The target is Cyclase.

Target sequence: MSKPHEPDNIEPPDTDLDLDTNADTDLGTEPIDAVGRLRVLIAGIPGARIVEGIVDAPFADVWAVMGDLEHGFGRFQPDMRHVRVLRRDGDRIEAHARSRYGMRARFDGVLRPGWCWLQSRFVIIGMAAVPEHGRTRVALTGGVRVPGRAAIVPVGATRELRRGLVRLGQAVEEG

Starting minibinder sequence: SRQKFIEEVADLANRNEEPALEFLAESLDIYGRLNGLSGIDPDDAEAVARRLKNPEVARALRRLVQ

Modelled complex:
Amino acid sequence: MSKPHEPDNIEPPDTDLDLDTNADTDLGTEPIDAVGRLRVLIAGIPGARIVEGIVDAPFADVWAVMGDLEHGFGRFQPDMRHVRVLRRDGDRIEAHARSRYGMRARFDGVLRPGWCWLQSRFVIIGMAAVPEHGRTRVALTGGVRVPGRAAIVPVGATRELRRGLVRLGQAVEEG
Amino acid sequence: SRQKFIEEVADLANRNEEPALEFLAESLDIYGRLNGLSGIDPDDAEAVARRLKNPEVARALRRLVQ
């Protein structure tokens, strides 16, 4: 199995004029973009995985799928098909999900434009999206964590997340 | 892995001062809850605060977790 760990196998997310090396718009003086935030969080979680990509569609179209936990999420993350939002207080949410194998989890976390972080006792789900020159730079994460143990990620977990990116693009195309 | 999280979170906040407190609070809350706490671990917040370039942000972070 090949491990495409090289950065040049993934579209670089640095072509946005507002995020470029222009001195007046240096990233060091801009709000923290959501993909960068997700990278930092994943760096601190042993065994968690992150994939990034570009969806050839405007941010609003992409986030309409990603941020719709009840009707959009399962279109690109089929393991978590039956999501129901139980409560919402500002950006804070509680949700229930049933996997395609019948396993249930209650998640709590945050959902706002371009950012979603959900966690249950054993599962994390993170998503980020940033507008970029009429396209959308996205990141998907996932991991299984047992309290007191390092997360275990089977071979191919990154491949499954990349398949999620492909499905997301297809879902956005379908409307 | 904790040390890497502390370093990366502080480094990112130092590059982006204006939204830094909200970013730090959210990140620390997530991390504490992943480690079994109900929210921010004060020891993690202090470790981050010591690495912050902006003393106003460091003070605000310390105050937040009092």
């Amino acid at each position: 199995m090949s491990k495409p760990h090289e950065p040049d196998n993934i579209e670089p997310p640095d072509t946005d004029l507002d995020l470029d090396t222009n001195a007046d718009t240096d990233l060091g003086t801009e709000p923290i973009d959501a993909v960068g935030r997700l990278r930092v969080l994943i760096a601190g979680i042993p065994g968690a995985r992150i994939v990034e990509g570009i969806v050839d569609a405007p941010f609003a179209d992409v986030w309409a799928v990603m941020g719709d936990l009840e009707h959009g999420f399962g279109r690109f993350q089929p393991d978590m098909r039956h999501v129901r939002v139980l409560r919402r207080d500002g950006d804070r949410i509680e949700a229930h999900a049933r996997s395609r194998y019948g396993m249930r989890a209650r998640f709590d976390g945050v959902l706002r434009p371009g950012w979603c972080w959900l966690q249950s006792r054993f599962v994390i789900i993170g998503m980020a999206a940033v507008p970029e020159h009429g396209r959308t730079r996205v990141a998907l994460t996932g991991g299984v964590r047992v309290p007191g143990r390092a997360a275990i990620v089977p071979v191919g977990a990154t491949r499954e997340l990349r398949r999620g990116l492909v499905r997301l693009g297809q879902a956005v195309e379908e409307g | 892995s904790r040390q890497k999280f502390i370093e990366e979170v502080a480094d990112l906040a130092n590059r982006n001062e204006e939204p830094a407190l909200e970013f730090l609070a959210e990140s620390l809350d997530i991390y504490g809850r992943l480690n079994g706490l109900s929210g921010i671990d004060p020891d993690d917040a202090e470790a981050v605060a010591r690495r912050l370039k902006n003393p106003e942000v460091a003070r605000a972070l310390r105050r937040l977790v009092q």

All structures and binding outcomes here are computed predictions, and none has been measured.

## Design 1: R15S/Y31S

Q: Rate R15S/Y31S as positive, negative or null for predicted affinity.

A: Negative, most likely. Binder R15, on helix 1, only grazes target G28, while binder Y31, on helix 2, lies against target G44. With two serines, the binder cannot be placed reliably. Glycine exposes backbone that a ring can cover, so losing the tyrosine may matter, but the substitutions are not separated here. The starting sequence remains the working design.

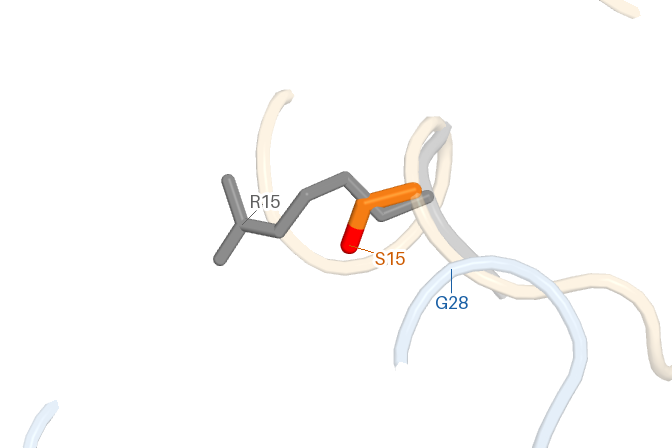
R15S near target G28, laid onto the earlier design's pose, with the old side chain gray, the new one orange and the target blue. Dashes in these pictures mark polar contacts in a single prediction; the discussion ignores those that don't recur across predictions.

## Design 2: R15V

Q: Is it correct to say that R15V outperforms the working design in predicted binding?

A: Incorrect; it underperforms. Valine replaces a long, charged side chain near target G28, and the binding geometry becomes uncertain. So faint a contact explains little, though arginine may suit this helix position better than a branched, nonpolar residue.

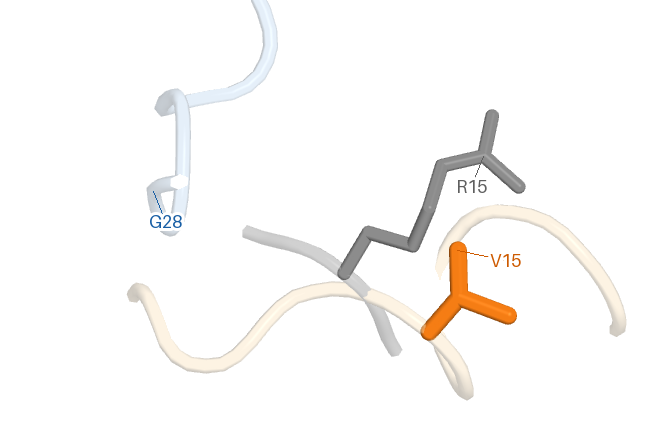
R15V beside target G28.

## Design 3: R15L

Q: Is the target expected to be bound less tightly after R15L?

A: Yes, less tightly. Leucine forms helices more readily than valine, yet it too gives no dependable complex. Helix preference alone therefore seems insufficient, and arginine's charge or reach near target G28 may be what counts.

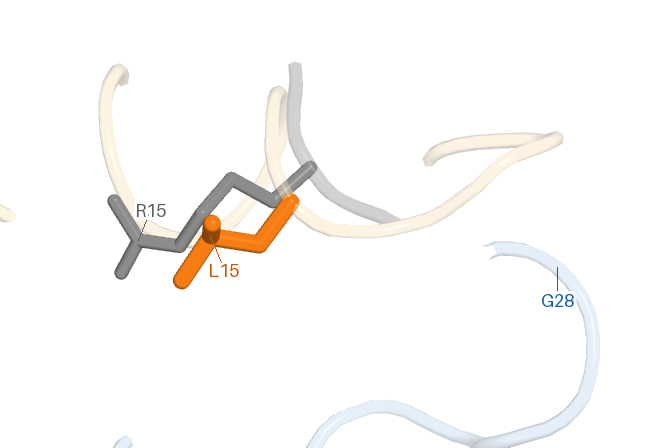
R15L beside target G28.

## Design 4: F23A

Q: Is the modelled effect of F23A on affinity positive, negative or null?

A: Negative. Binder F23, on helix 2, rests against target I32 and R37, and the alanine variant has no clear placement. A methyl group probably cannot replace a ring that covers both an isoleucine and the hydrocarbon stem of an arginine.

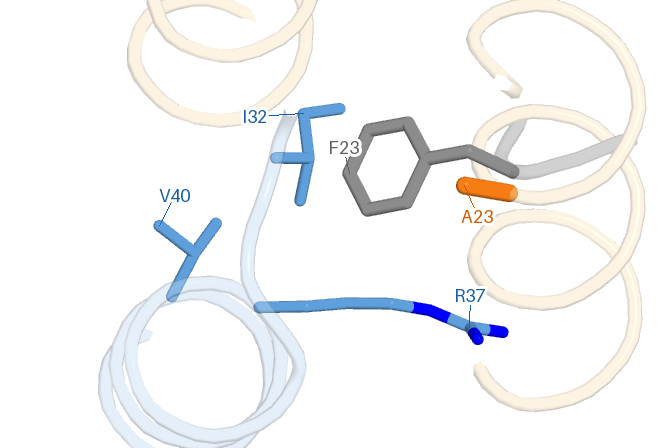
F23A with target I32, R37 and V40.

## Design 5: N16Y

Q: Before N16Y goes on the order sheet, is it predicted to hurt binding?

A: Yes, predicted binding suffers. Binder N16 sits in the loop after helix 1, against target I32. With tyrosine, the docking is unresolved. The ring may be too bulky for a spot that accommodates a small amide.

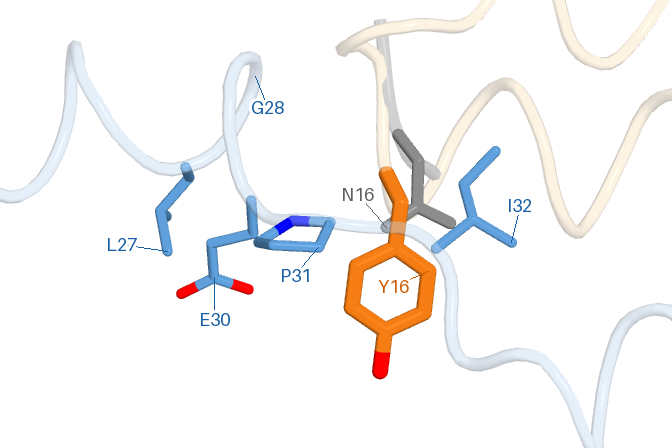
N16Y with target L27, G28, E30, P31 and I32.

## Design 6: K53R

Q: Does K53R leave predicted binding better or worse than the working design's?

A: Neither; it looks about equal. Neither side chain at this binder loop position keeps a contact with the target, and the positive charge is conserved. Elsewhere, binder Y31 loses its contact with target G44 at no evident cost. The substitution is not kept.

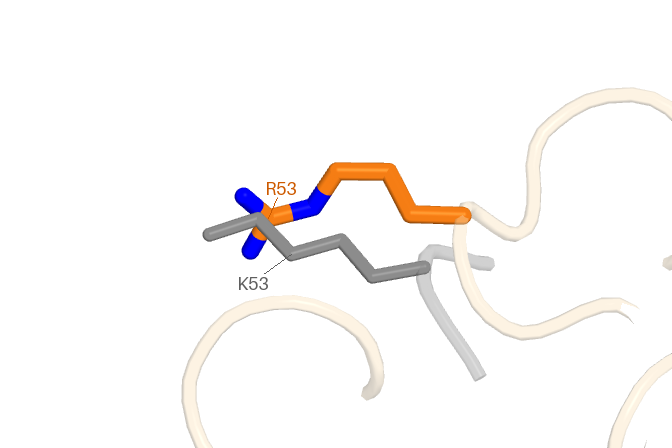
K53R, with no target residue close enough to draw.

## Design 7: N16H/E26V

Q: Rate N16H/E26V as positive, negative or null for computed affinity.

A: Negative, most likely. Binder N16 touches target I32, and binder E26, on helix 2, forms salt bridges with target R37 and R112. The variant has no trustworthy bound arrangement. Valine cannot pair with arginines and histidine enlarges the loop residue, so either could be responsible.

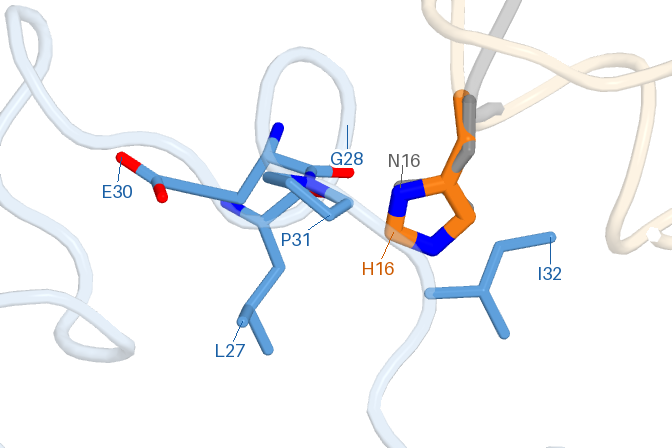
N16H laid onto the earlier design's pose, near target E30, P31 and I32.

## Design 8: E26D/R33P

Q: Is E26D/R33P predicted to outperform the working design?

A: No, it underperforms. Binder E26 pairs with target R37 and R112, while binder R33 lies near the like charge of target R92. The new contacts cannot be assigned with confidence. Aspartate shortens the acid's reach and proline may disrupt helix 2, either of which could outweigh any relief from repulsion.

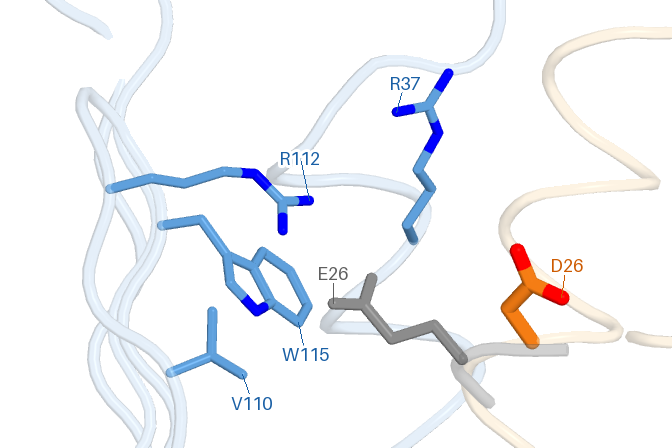
E26D with target R37, V110, R112 and W115.

## Design 9: E8A/E18G

Q: Should we expect the target to be bound less tightly after E8A/E18G?

A: No, the prediction is tighter binding. On helix 1, binder E8 leans on target V40, which A8 only brushes. Binder loop position 18 has no lasting target contact before or after. Removing a charge beside a nonpolar valine may help, as may a more flexible loop, but neither substitution is tested alone. Both enter the working design.

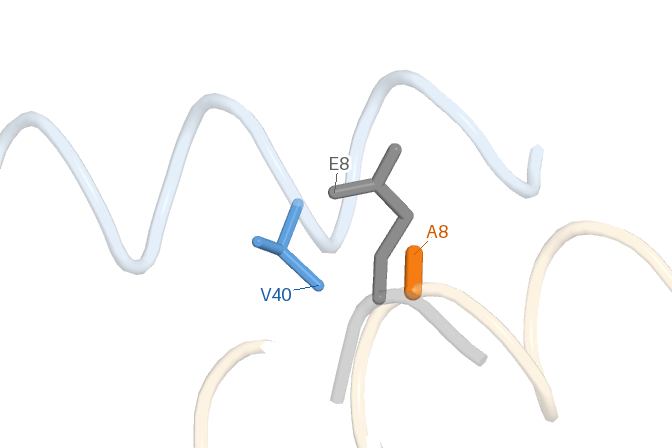
E8A beside target V40.

## Design 10: N16H/E26D

Q: Is the predicted effect of N16H/E26D on affinity positive, negative or null?

A: Strongly negative. The pair alters the binder residue touching target I32 and the one bridging target R37 and R112, and no reliable complex emerges. Aspartate keeps the charge but may fall short of the arginines, while histidine may crowd the loop.

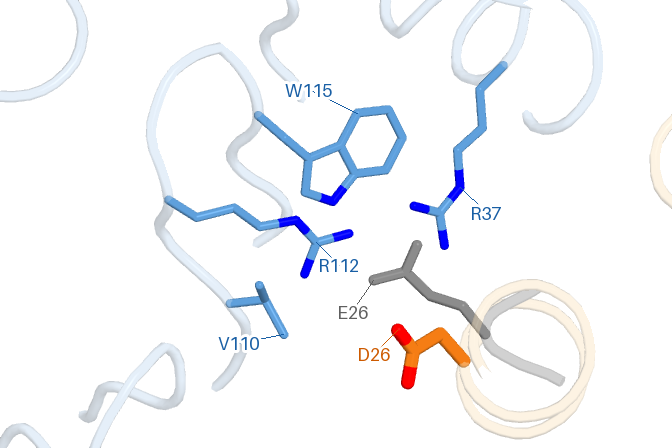
E26D among target R37, V110, R112 and W115.

## Design 11: N16H

Q: Before ordering N16H alone, should we expect it to hurt binding?

A: Yes, modelled binding suffers. Asparagine sits against target I32, whereas histidine, like tyrosine, leaves the placement in doubt, suggesting that rings fit poorly here. The loss is smaller than with N16H/E26D, which implies that E26D adds its own penalty.

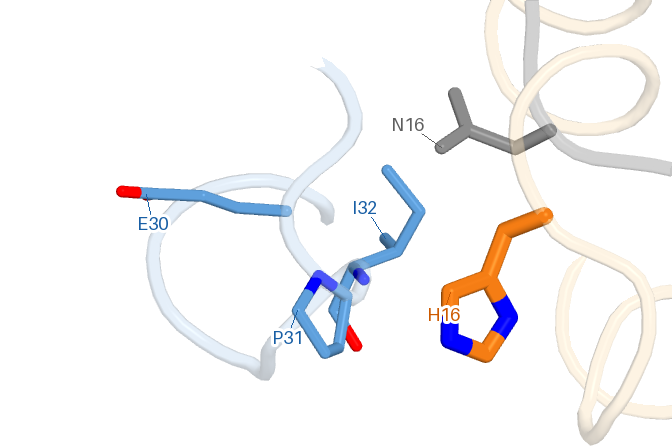
N16H with target E30, P31 and I32.

## Design 12: E22W

Q: Does E22W leave predicted binding better or worse?

A: Far worse. Binder E22, on helix 2, makes only glancing contact with target R37, and the tryptophan variant has no settled position. An acid may complement that arginine even at a distance, while a large indole loses the attraction and may crowd its neighbors.

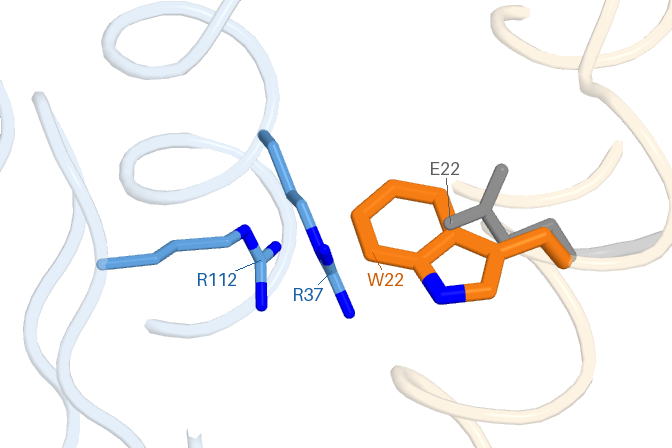
E22W with target R37 and R112.

## Design 13: D41N

Q: Rate D41N as positive, negative or null for predicted affinity.

A: Null, most likely. This binder loop position makes no persistent target contact as either acid or amide. Elsewhere, a salt bridge that the working design makes between binder R33 and target D108 disappears without apparent cost. The binder keeps D41.

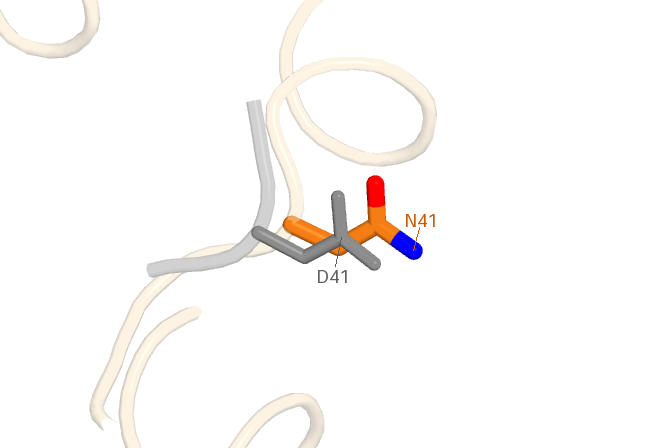
D41N, with no target residue near enough to show.

## Design 14: R33M

Q: Is it correct to say that R33M outperforms the working design in modelled binding?

A: Incorrect; it underperforms by a wide margin. Binder R33 lies near target R92 but also pairs with target D108. Methionine removes the charge behind both interactions, and the complex becomes uncertain. This polar patch may favor arginine, though the contacts do not explain so large a drop, since D41N loses the same bridge harmlessly.

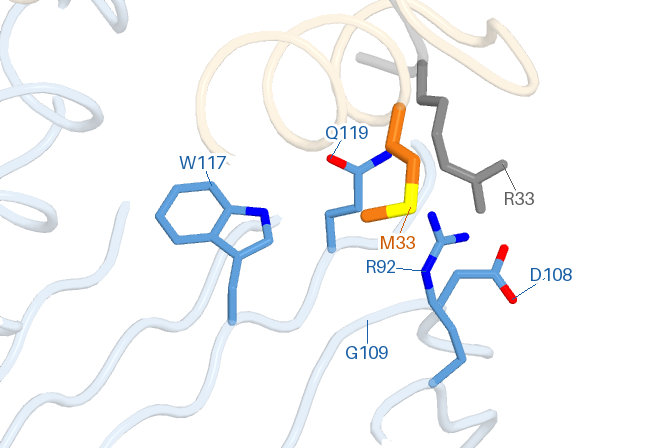
R33M with target R92, D108, W117 and Q119.

## Design 15: V9A

Q: Is the target predicted to be bound less tightly after V9A?

A: No, far more tightly. Binder V9, on helix 1, presses against target V40, while A9 hardly reaches it. Binder A8 now settles onto target V40 and binder L12 gains target G36, although binder R33 loses its bridge to target D108. The smaller side chain probably lets the helix seat more closely. V9A joins the working design.

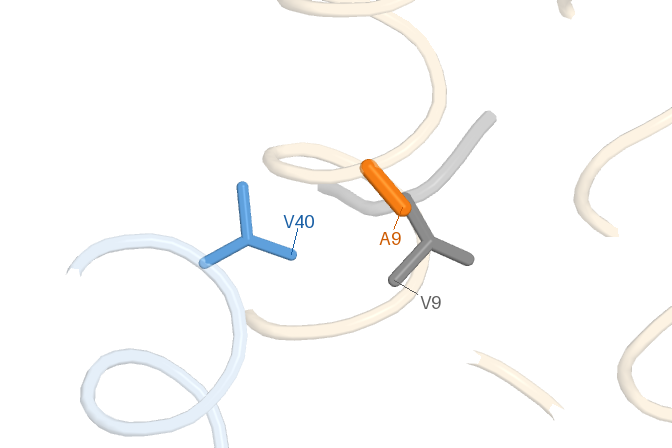
V9A beside target V40.

## Design 16: E17P

Q: Is the computed effect of E17P on affinity positive, negative or null?

A: Positive. Binder E17 has no stable target contact, whereas P17 lightly touches target G28. Binder Y31 also gains a hydrogen bond to the backbone of target G44. Proline restricts backbone motion and may hold the loop between helices 1 and 2 in a favorable shape. E17P is carried forward.

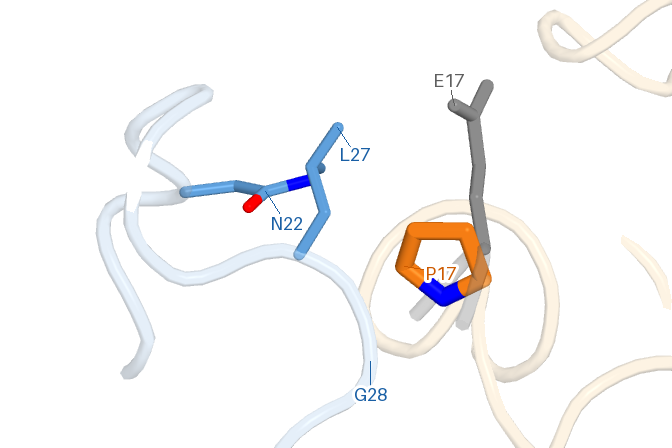
E17P with target N22, L27 and G28.

## Design 17: L12W

Q: Before L12W goes on the order sheet, is it expected to hurt binding?

A: Yes, predicted binding suffers badly. Binder L12, on helix 1, fits against target I32, G36 and V40, and tryptophan retains only V40. The binder shifts, its N16 and P19 leave target I32, and its E22 loses a salt bridge to target R37. The indole is probably too large for this space.

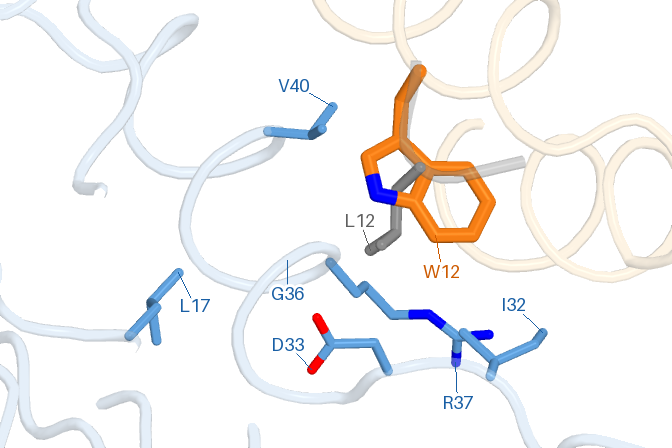
L12W with target I32, G36, R37 and V40.

## Design 18: L12V/L34A

Q: Does L12V/L34A leave predicted binding better or worse?

A: Worse. Binder V12 keeps target I32 but loses G36 and V40. Binder L34, on helix 2, nestles among target I45, W117, Q119 and R145, with a hydrogen bond from its backbone to R145; alanine merely skims this patch. The bridge from binder E22 to target R37 also goes. Both shorter side chains probably leave space unfilled, though their separate costs are unknown. Neither is kept.

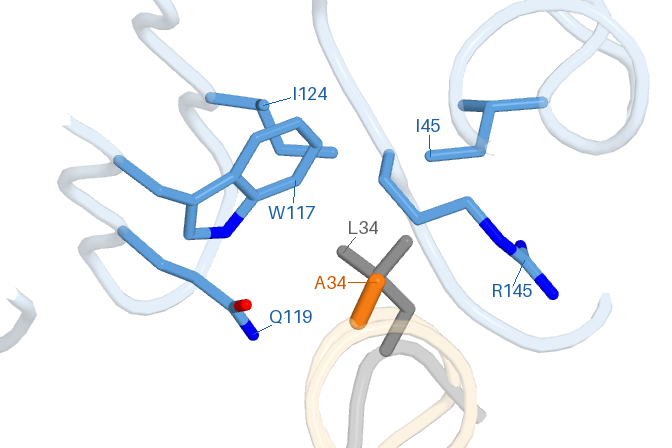
L34A with target I45, W117, Q119, I124 and R145.

## What the predictions favor

The best design is design 16, which carries E8A/V9A/E17P/E18G and is predicted to bind far better than the start.

Final sequence: SRQKFIEAAADLANRNPGPALEFLAESLDIYGRLNGLSGIDPDDAEAVARRLKNPEVARALRRLVQ

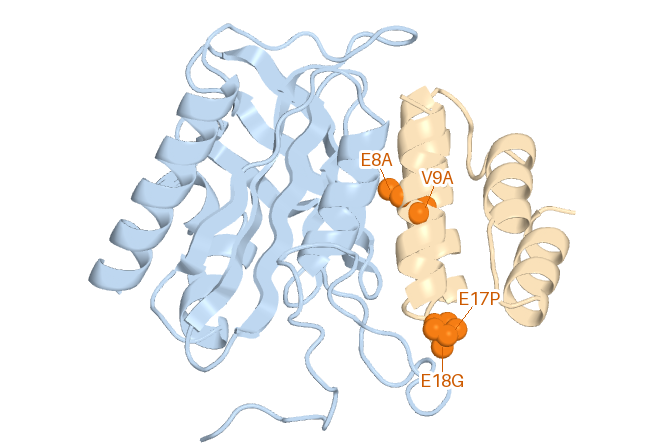
The final complex, with the target pale blue, the binder pale orange and side chains that differ from the start as orange spheres.

The predictions favor nonpolar side chains sized to the target's surface. Binder L12 and F23 cover target I32 and V40, while binder F5, I30 and L34 extend the interface over target L41, I45 and W117. Binder Y31 lies on target G44 and hydrogen-bonds to its backbone. Facing target V40, alanine is favored over valine at binder position 9; A8 is supported only together with G18.

They also favor glutamates at binder positions 22 and 26, both facing target R37 and the latter also R112. The binder loop does best with a compact N16 and a rigid P17. Binder R15 and R33 fare better than their tested replacements, for reasons the contacts leave unclear.

The changes to avoid in the binder, by these predictions, are rings at positions 12, 16 and 22, alanine at 23, a shorter acid at 26, and trimming L12 and L34 together.